The target is a phage gp6-like head-tail connector protein.

Target sequence: MGEEDLVTILEETKRYLNIENEDTDFDLELTDAIENSLMTATQLTEDPALPQSASDDYPTTVLGRMLRQYVNYSVKLAFDPPATSFTIEAIKQLRSEIEWRLTIQRN

Starting minibinder sequence: GKLSKKEQISEILEKIKEHGKKFVGKIKDISDLVTKFFEVFEKNNYEPSKEQQKQFFEELRELQREELENGEDDLEIIAEKILKIFSKVLKKN

Modelled complex:
């Protein structure tokens, strides 16, 4: 079925970070980072319908796909940053492209 | 050393495949792929030149934009495009 692995934003973010679902040691810290990222995305899109909780699901739309990538990059930088400045900058560049597109969605 | 640029790229690609099999979740999109590619670079202590980095950033941003517009690209196609970007940029050195 696999719905538990891919149902919530927390579970999808843990998958992205290579943290097994059974490993809940970081769930509270990850939840905080995720929800901060979701709040920023909501501000950028001005879309109150976007998910606000790590226990929500991503929409299955283009906007939901952008949101997933945005949250992945943001949480990676905040929770498990890469070791090299090259990799950090690469992720920041890719996130900035999504931020611009999120802004265009509503403005 | 007999490692050409093509052999260095091939070795990095093989290590990406090996490391990808160790992760619990499955790859969903370009953010997963980019992250896994860069993990291999970090583990091999490879740092491109500043000019190569600039080219990587431009090419990856373009690919991400294209992927967002298409919406349903096959993950294998995206992975091939990322590998071509890395190969192209590394050959400039």
């Amino acid at each position: 079925m696999g719905e538990e692995d891919l149902v919530t934003i927390l579970e999808e973010t843990k998958r992205y970070l290579n943290i097994e679902n059974e490993d809940t040691d970081f769930d509270l810290e990850l939840t905080d980072a995720i929800e901060n990222s979701l709040m920023t995305a909501t501000q950028l899109t001005e879309d109150p319908a976007l998910p606000q909780s790590a226990s929500d699901d991503y929409p299955t739309t283009v906007l939901g796909r952008m949101l997933r990538q945005y949250v992945n990059y943001s949480v990676k930088l905040a929770f498990d940053p890469p070791a090299t400045s090259f990799t950090i900058e690469a992720i920041k560049q890719l996130r900035s492209e999504i931020e611009w597109r999120l802004t265009i969605q509503r403005n | 050393g007999k490692l050409s640029k093509k052999e260095q790229i091939s070795e990095i690609l093989e290590k990406i495949k090996e490391h990808g099999k160790k992760f619990v979740g499955k790859i969903k999109d370009i953010s997963d792929l980019v992250t896994k590619f860069f993990e291999v670079f970090e583990k091999n202590n490879y740092e491109p030149s500043k000019e190569q980095q600039k080219q990587f950033f431009e090419e990856l941003r373009e690919l991400q934009r294209e992927e967002l517009e298409n919406g349903e690209d096959d993950l294998e196609i995206i992975a091939e495009k990322i590998l071509k970007i890395f190969s192209k940029v590394l050959k400039k050195n």

All structures and binding outcomes described here came from computational prediction and were not measured.

## Round 1: Asp29 and Gln53

Changing binder Asp29 to Gln and Gln53 to Ile was computed to be strongly unfavorable. In the starting design, which served as the first reference, Asp29 lay in the loop before helix 2, forming a salt bridge with target Arg68 and touching target Gln69. Gln53, in helix 3, rested against target Phe86. The variant could not be placed reliably on the target, so its contacts were unknown, and neither mutation could be blamed alone.

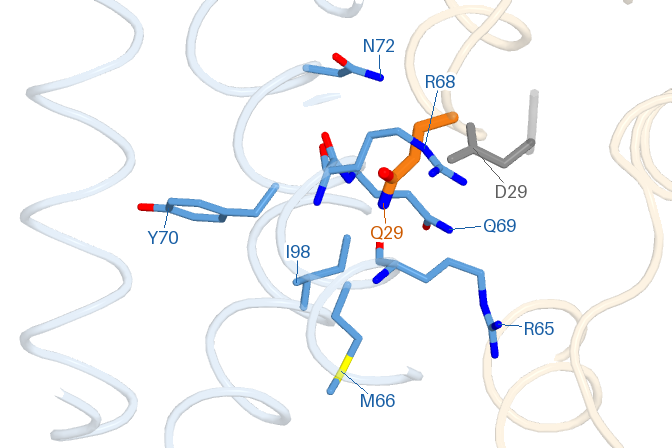
Asp29 to Gln near target Arg68 and Gln69, with the variant laid onto the earlier pose, the old side chain gray, the new one orange and target residues blue. Each close-up shows one of several predicted models, with close polar atoms joined by dashes; the text follows the consensus of the predictions, so the two can differ.

## Round 2: Glu42

With binder Glu42 mutated to Pro, the design ranked about the same, and the reference was kept. This helix 2 glutamate had touched target Pro82, Ala83 and Thr87, hydrogen bonding to the Ala83 backbone and to Thr87. Proline offered no such bonds and leaned on target Thr84 instead. Those polar contacts apparently added little, or were offset by small rearrangements elsewhere.

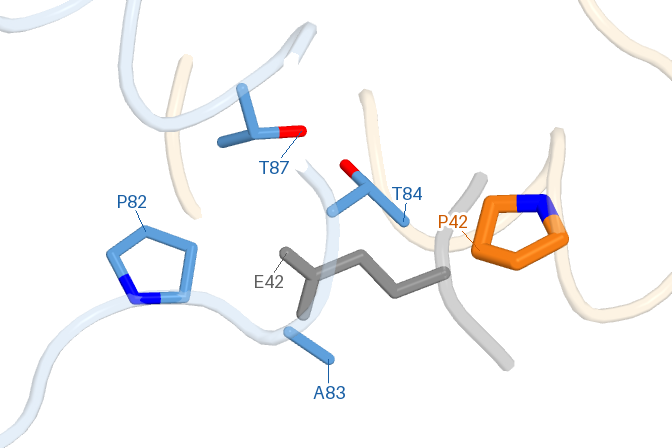
Glu42 to Pro, beside target Pro82, Ala83, Thr84 and Thr87.

## Round 3: Lys28 and Leu68

The modelled interaction got weaker when binder Lys28 went to Asn and Leu68 to Asn. In the loop, the shorter Asn28 still touched target Arg15 but no longer reached target Leu6. In helix 3, Asn68 kept the leucine's contact with target Met66 and its backbone hydrogen bond to target Arg65, and added hydrogen bonds to target Gln69 and Arg101. New polar bonds must repay the cost of shedding water, and these may not have done so, although the two mutations were not separated.

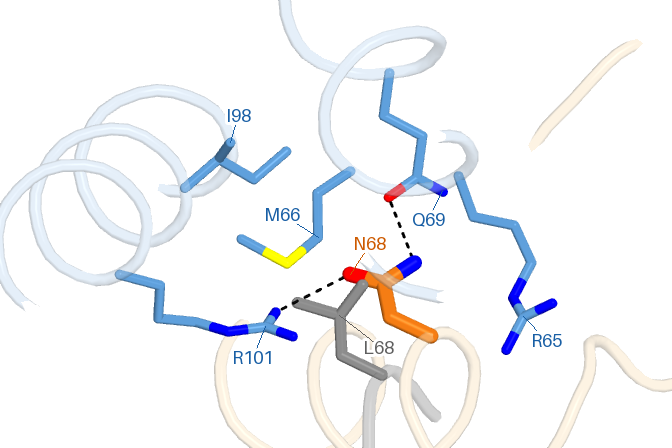
Leu68 to Asn, among target Arg65, Met66, Gln69, Ile98 and Arg101.

## Round 4: Pro48 and Gln64

Mutating binder Pro48 to Met and Gln64 to Arg was predicted to destabilize the complex severely. The loop proline had sat against target Phe86, which methionine only grazed. In helix 3, Arg64 retained the glutamine's hydrogen bonds to target Tyr73 and the Leu94 backbone. It gained a hydrogen bond to target Gln69 and a salt bridge with target Glu97, but lost contact with target Ile98. Poorer nonpolar packing at either site could have contributed, though the contacts did not explain so large a drop.

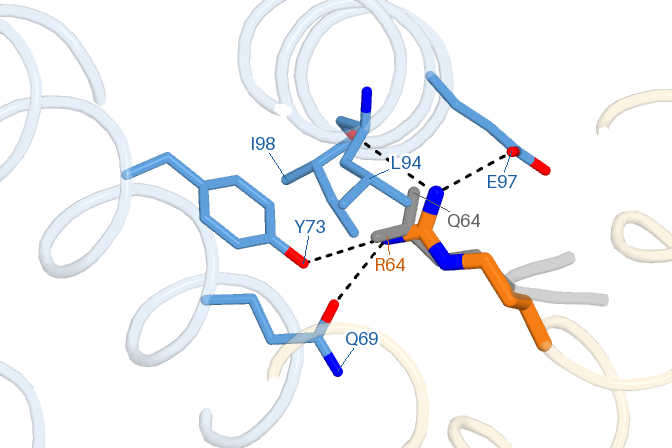
Gln64 to Arg, with target Gln69, Tyr73, Leu94, Glu97 and Ile98.

## Round 5: Glu69

Binder Glu69 to Gln left the modelled interaction essentially unchanged and was not carried forward. The helix 3 glutamate had formed a salt bridge with target Arg101, whereas the neutral glutamine hardly met that residue. The ion pair seemed dispensable, as is common when water competes for both charges.

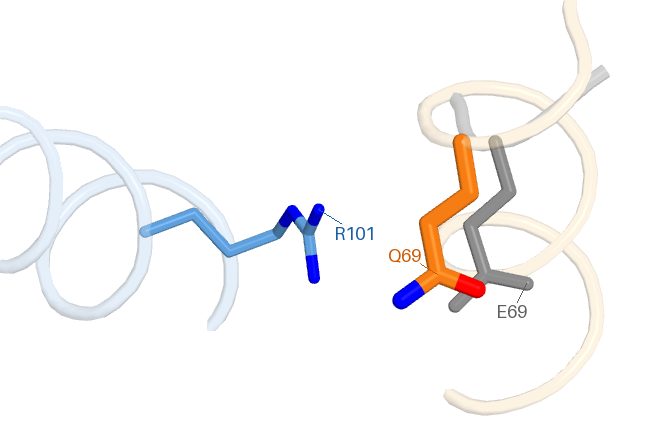
Glu69 to Gln, next to target Arg101.

## Round 6: Glu67

The mutation of binder Glu67 to Asn was computed to be favorable, and this design became the reference. Glu67, in helix 3, had only brushed target Arg65, and the asparagine made no lasting contact with the target.

The binder as a whole, however, settled into a different position. Its Asp29 gave up the salt bridge with target Arg68 and now lay against target Tyr16 and Tyr73, hydrogen bonding to target Gln69 and Tyr73. Binder Lys28 gained a hydrogen bond to target Asn18. The benefit probably came from this new seating, although the local contacts did not reveal why the mutation produced it.

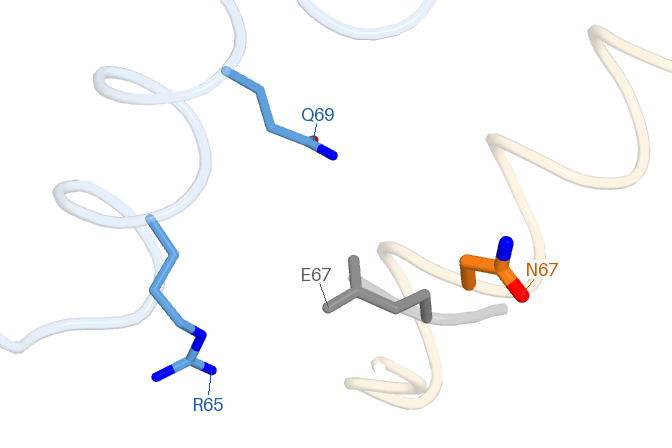
Glu67 to Asn, near target Arg65 and Gln69.

## Round 7: Asp29

Replacing binder Asp29 with Ser made the design rank far worse than the new reference. The aspartate's contacts with target Tyr16, Gln69 and Tyr73 disappeared as the binder moved, and serine instead touched target Arg68 and hydrogen bonded to target Asn72. Neighboring binder Ser31 also lost its hydrogen bond to target Tyr16. This single mutation suggested that the carboxylate, a good acceptor for tyrosine hydroxyl and glutamine amide hydrogens, anchored the loop in a way that a short, neutral side chain could not.

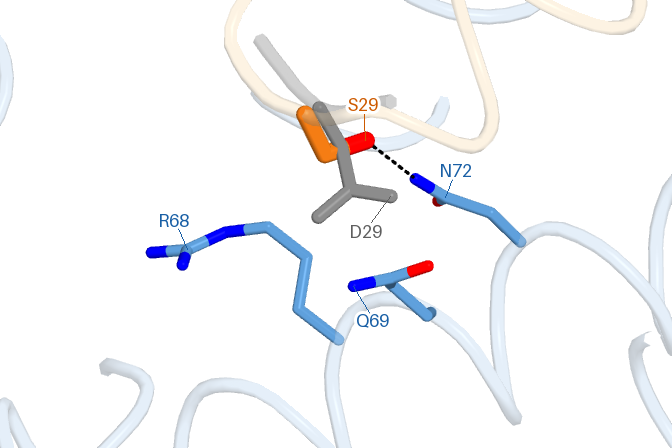
Asp29 to Ser near target Arg68, Gln69 and Asn72, with the old binder laid onto the new pose.

## Round 8: Gln64 and Arg65

Binder Gln64 to Tyr together with Arg65 to Tyr weakened the modelled interaction drastically. In the reference, both helix 3 residues touched target Glu97. Gln64 also lay against target Leu94 and hydrogen bonded to its backbone, while binder Arg65 paired with the Glu97 charge. No trustworthy arrangement emerged for the variant. Bulky neighboring rings may have crowded the site, and the positive charge was gone, but the individual effects remained unknown.

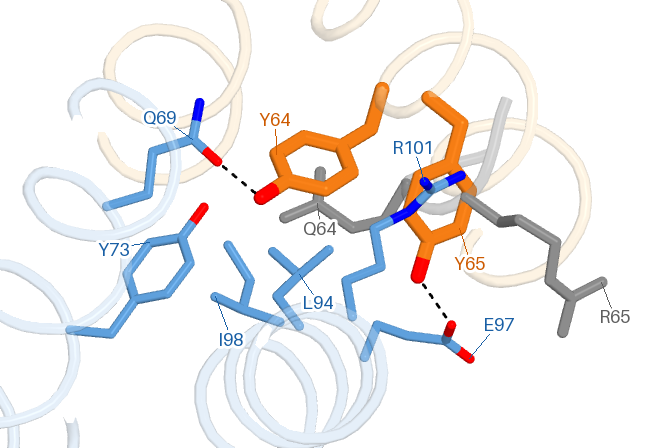
Gln64 to Tyr and Arg65 to Tyr, with target Gln69, Tyr73, Leu94, Glu97, Ile98 and Arg101.

## Round 9: Leu60

Trimming binder Leu60 to Ala was predicted to destabilize the complex. From helix 3, the leucine had covered target Ala90 and Leu94, but alanine reached only Leu94. The binder shifted, and its Asp29 left target Tyr16 and returned to target Arg68, as in the starting design. The leucine's nonpolar bulk seemed to help hold the newer seating.

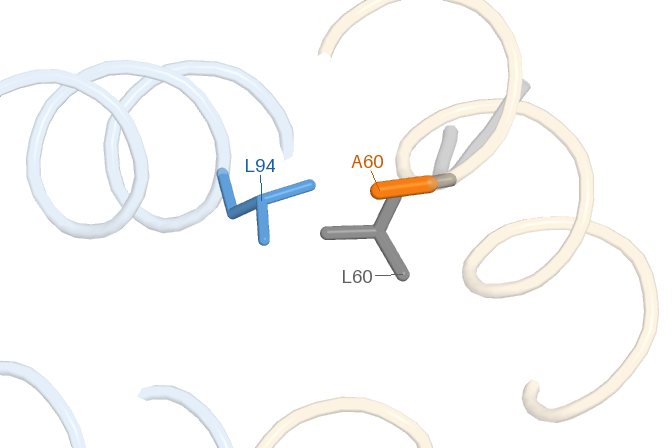
Leu60 to Ala beside target Leu94, with the old binder laid onto the new pose.

## Round 10: Ile30

The design ranked lower with binder Ile30 changed to Trp. The isoleucine, early in helix 2, had nestled against target Leu94. Tryptophan instead touched target Gln69 and hydrogen bonded to target Tyr73, both partners of binder Asp29. The binder was displaced, and its Asp29 lost contact with target Tyr16 and its hydrogen bond to target Gln69. The indole was probably too large for the space that isoleucine had filled.

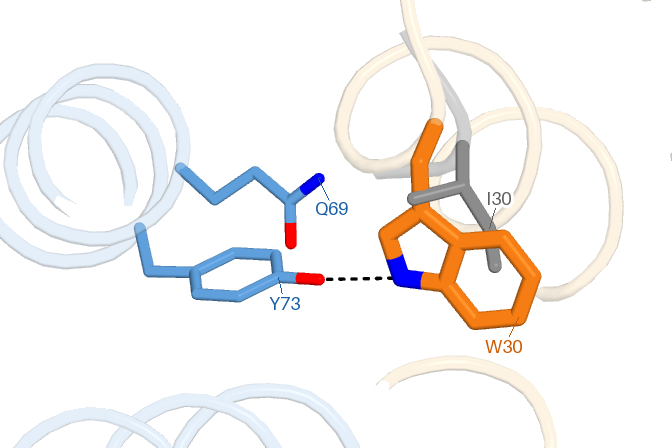
Ile30 to Trp near target Gln69 and Tyr73, with the old binder laid onto the new pose.

## Round 11: Phe57

Binder Phe57 to Leu was computed to be roughly neutral, so phenylalanine stayed. Both side chains reached from helix 3 to target Phe86, Glu89, Ala90 and Gln93, although binder Phe38 lost contact with target Thr84 in the variant. A sizeable hydrophobic group appeared sufficient here, with no evident need for an aromatic ring.

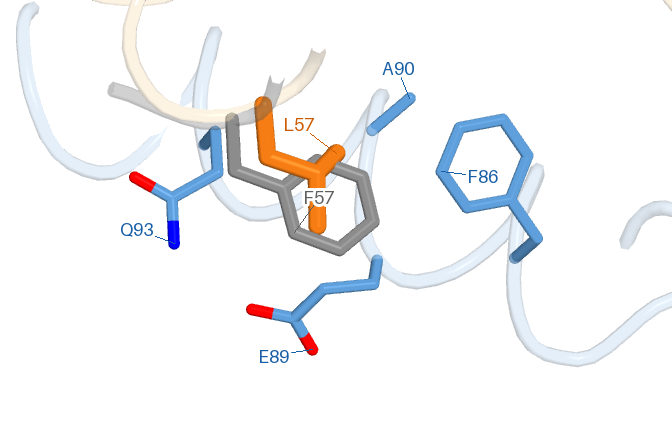
Phe57 to Leu, against target Phe86, Glu89, Ala90 and Gln93.

## Round 12: Lys28

Reversing a charge in the binder's loop, Lys28 to Glu, was computed to be unfavorable. Glutamate still touched target Arg15 but formed no salt bridge with it, and the lysine's hydrogen bond to target Asn18 was lost. The binder also moved, with its Asp29 trading target Tyr16, Gln69 and Tyr73 for Arg68. An acid beside an arginine might have looked attractive, but the disturbance to the loop apparently mattered more.

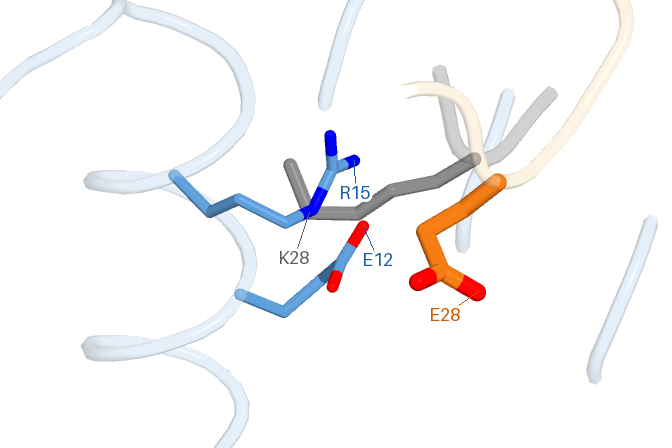
Lys28 to Glu near target Glu12 and Arg15, with the old binder laid onto the new pose.

## Round 13: Ser31 and Arg61

A much lower ranking followed the mutation of binder Ser31 to Lys and Arg61 to Phe. Ser31, in helix 2, had fitted against target Tyr73 and Ile91 while hydrogen bonding to target Tyr16. Arg61, in helix 3, had formed a salt bridge with target Glu97 and a hydrogen bond to the target's Ser96 backbone. The prediction gave no dependable placement for the variant. Lysine may have overfilled a tight site, and phenylalanine could not supply the arginine's polar bonds, so either could have contributed.

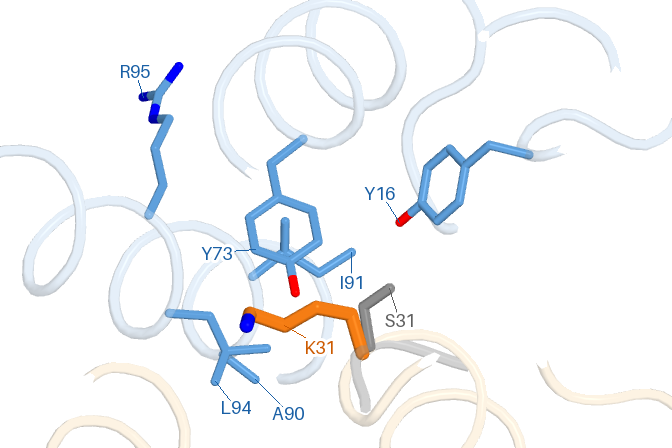
Ser31 to Lys among target Tyr16, Tyr73, Ala90, Ile91, Leu94 and Arg95, with the variant laid onto the earlier pose.

## Round 14: Arg61

On its own, binder Arg61 to Ile made the modelled interaction weaker. Isoleucine still touched target Glu97, but the salt bridge and the contacts with target Ser96 were gone. Farther away, binder Asp29 lost its hold on target Tyr16 and Gln69. Consistent with the previous round, this position seemed to need a long, positively charged hydrogen bond donor.

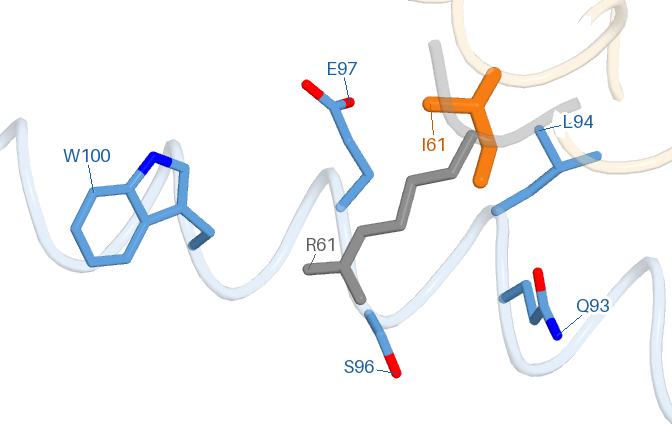
Arg61 to Ile, with target Gln93, Leu94, Ser96, Glu97 and Trp100.

## Round 15: Phe38 and Ser49

Changing binder Phe38 to His and Ser49 to Thr was predicted to stabilize the complex, and the reference took on both mutations. In helix 2, histidine preserved the phenylalanine's contacts with target Thr84 and Phe86. Loop position 49 had no persistent target contact with either side chain. Elsewhere, binder Arg61 gained a further hydrogen bond to target Ser96. That bond may have helped, but the local contacts did not explain the gain, and neither mutation was tested alone.

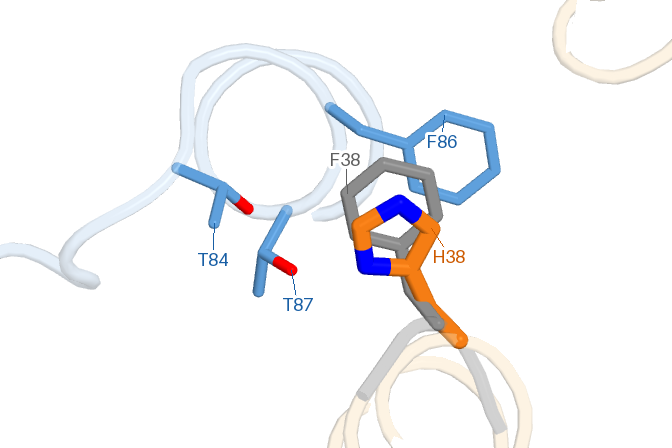
Phe38 to His, beside target Thr84, Phe86 and Thr87.

## Round 16: Asp29 and Glu69

Binder Asp29 to Asn, combined with Glu69 to Asp, ranked far worse. Asparagine stayed against target Tyr16 but lost the hydrogen bonds to target Gln69 and Tyr73, despite its similar shape. In helix 3, Asp69 formed a salt bridge with target Arg101, which the glutamate had by then scarcely reached. Given rounds 5 and 7, loss of the carboxylate at position 29 was the likelier cause, though this pair could not prove it.

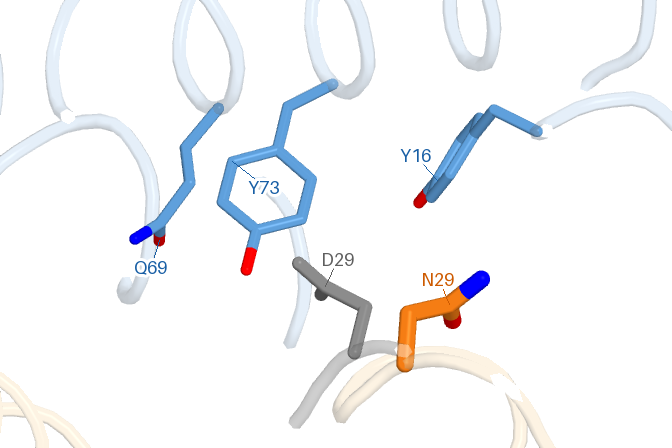
Asp29 to Asn, with target Tyr16, Gln69 and Tyr73.

## The final design and the target's preferences

The best design was that of round 15, carrying Glu67 to Asn, Phe38 to His and Ser49 to Thr. It ranked higher than the start, and its interface was predicted with confidence.

Final sequence: GKLSKKEQISEILEKIKEHGKKFVGKIKDISDLVTKFHEVFEKNNYEPTKEQQKQFFEELRELQRENLENGEDDLEIIAEKILKIFSKVLKKN

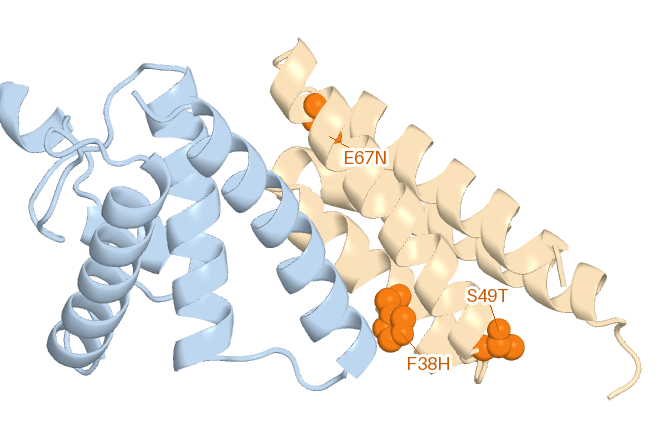
The final complex, with the target pale blue, the binder pale orange and side chains that differ from the start as orange spheres.

The predictions favored an aspartate at binder position 29, set between target Tyr16 and Tyr73 and bonded to Gln69 and Tyr73. Every variant that replaced it ranked far lower, and several unfavorable mutations elsewhere dislodged it. Beside it, the models preferred Lys28 to glutamate and retained the small, polar Ser31.

Along the target helix bearing Ala90 and Leu94, the predictions favored medium-sized aliphatic side chains at binder positions 30 and 60. Target Phe86 was covered by binder Gln53, Phe56, His38 and Phe57, the last of which could also be leucine. Near target Ser96 and Glu97, the favored design used Arg61, supported by Gln64 and Arg65, although those two were never changed alone. Binder Asn67 was preferred despite making no steady contact.

The results argued against enlarging binder position 30 to tryptophan, shrinking position 60 to alanine, or making position 61 hydrophobic. They also gave little reason to chase extra salt bridges, such as that to target Arg101, at the expense of the binder's overall seating.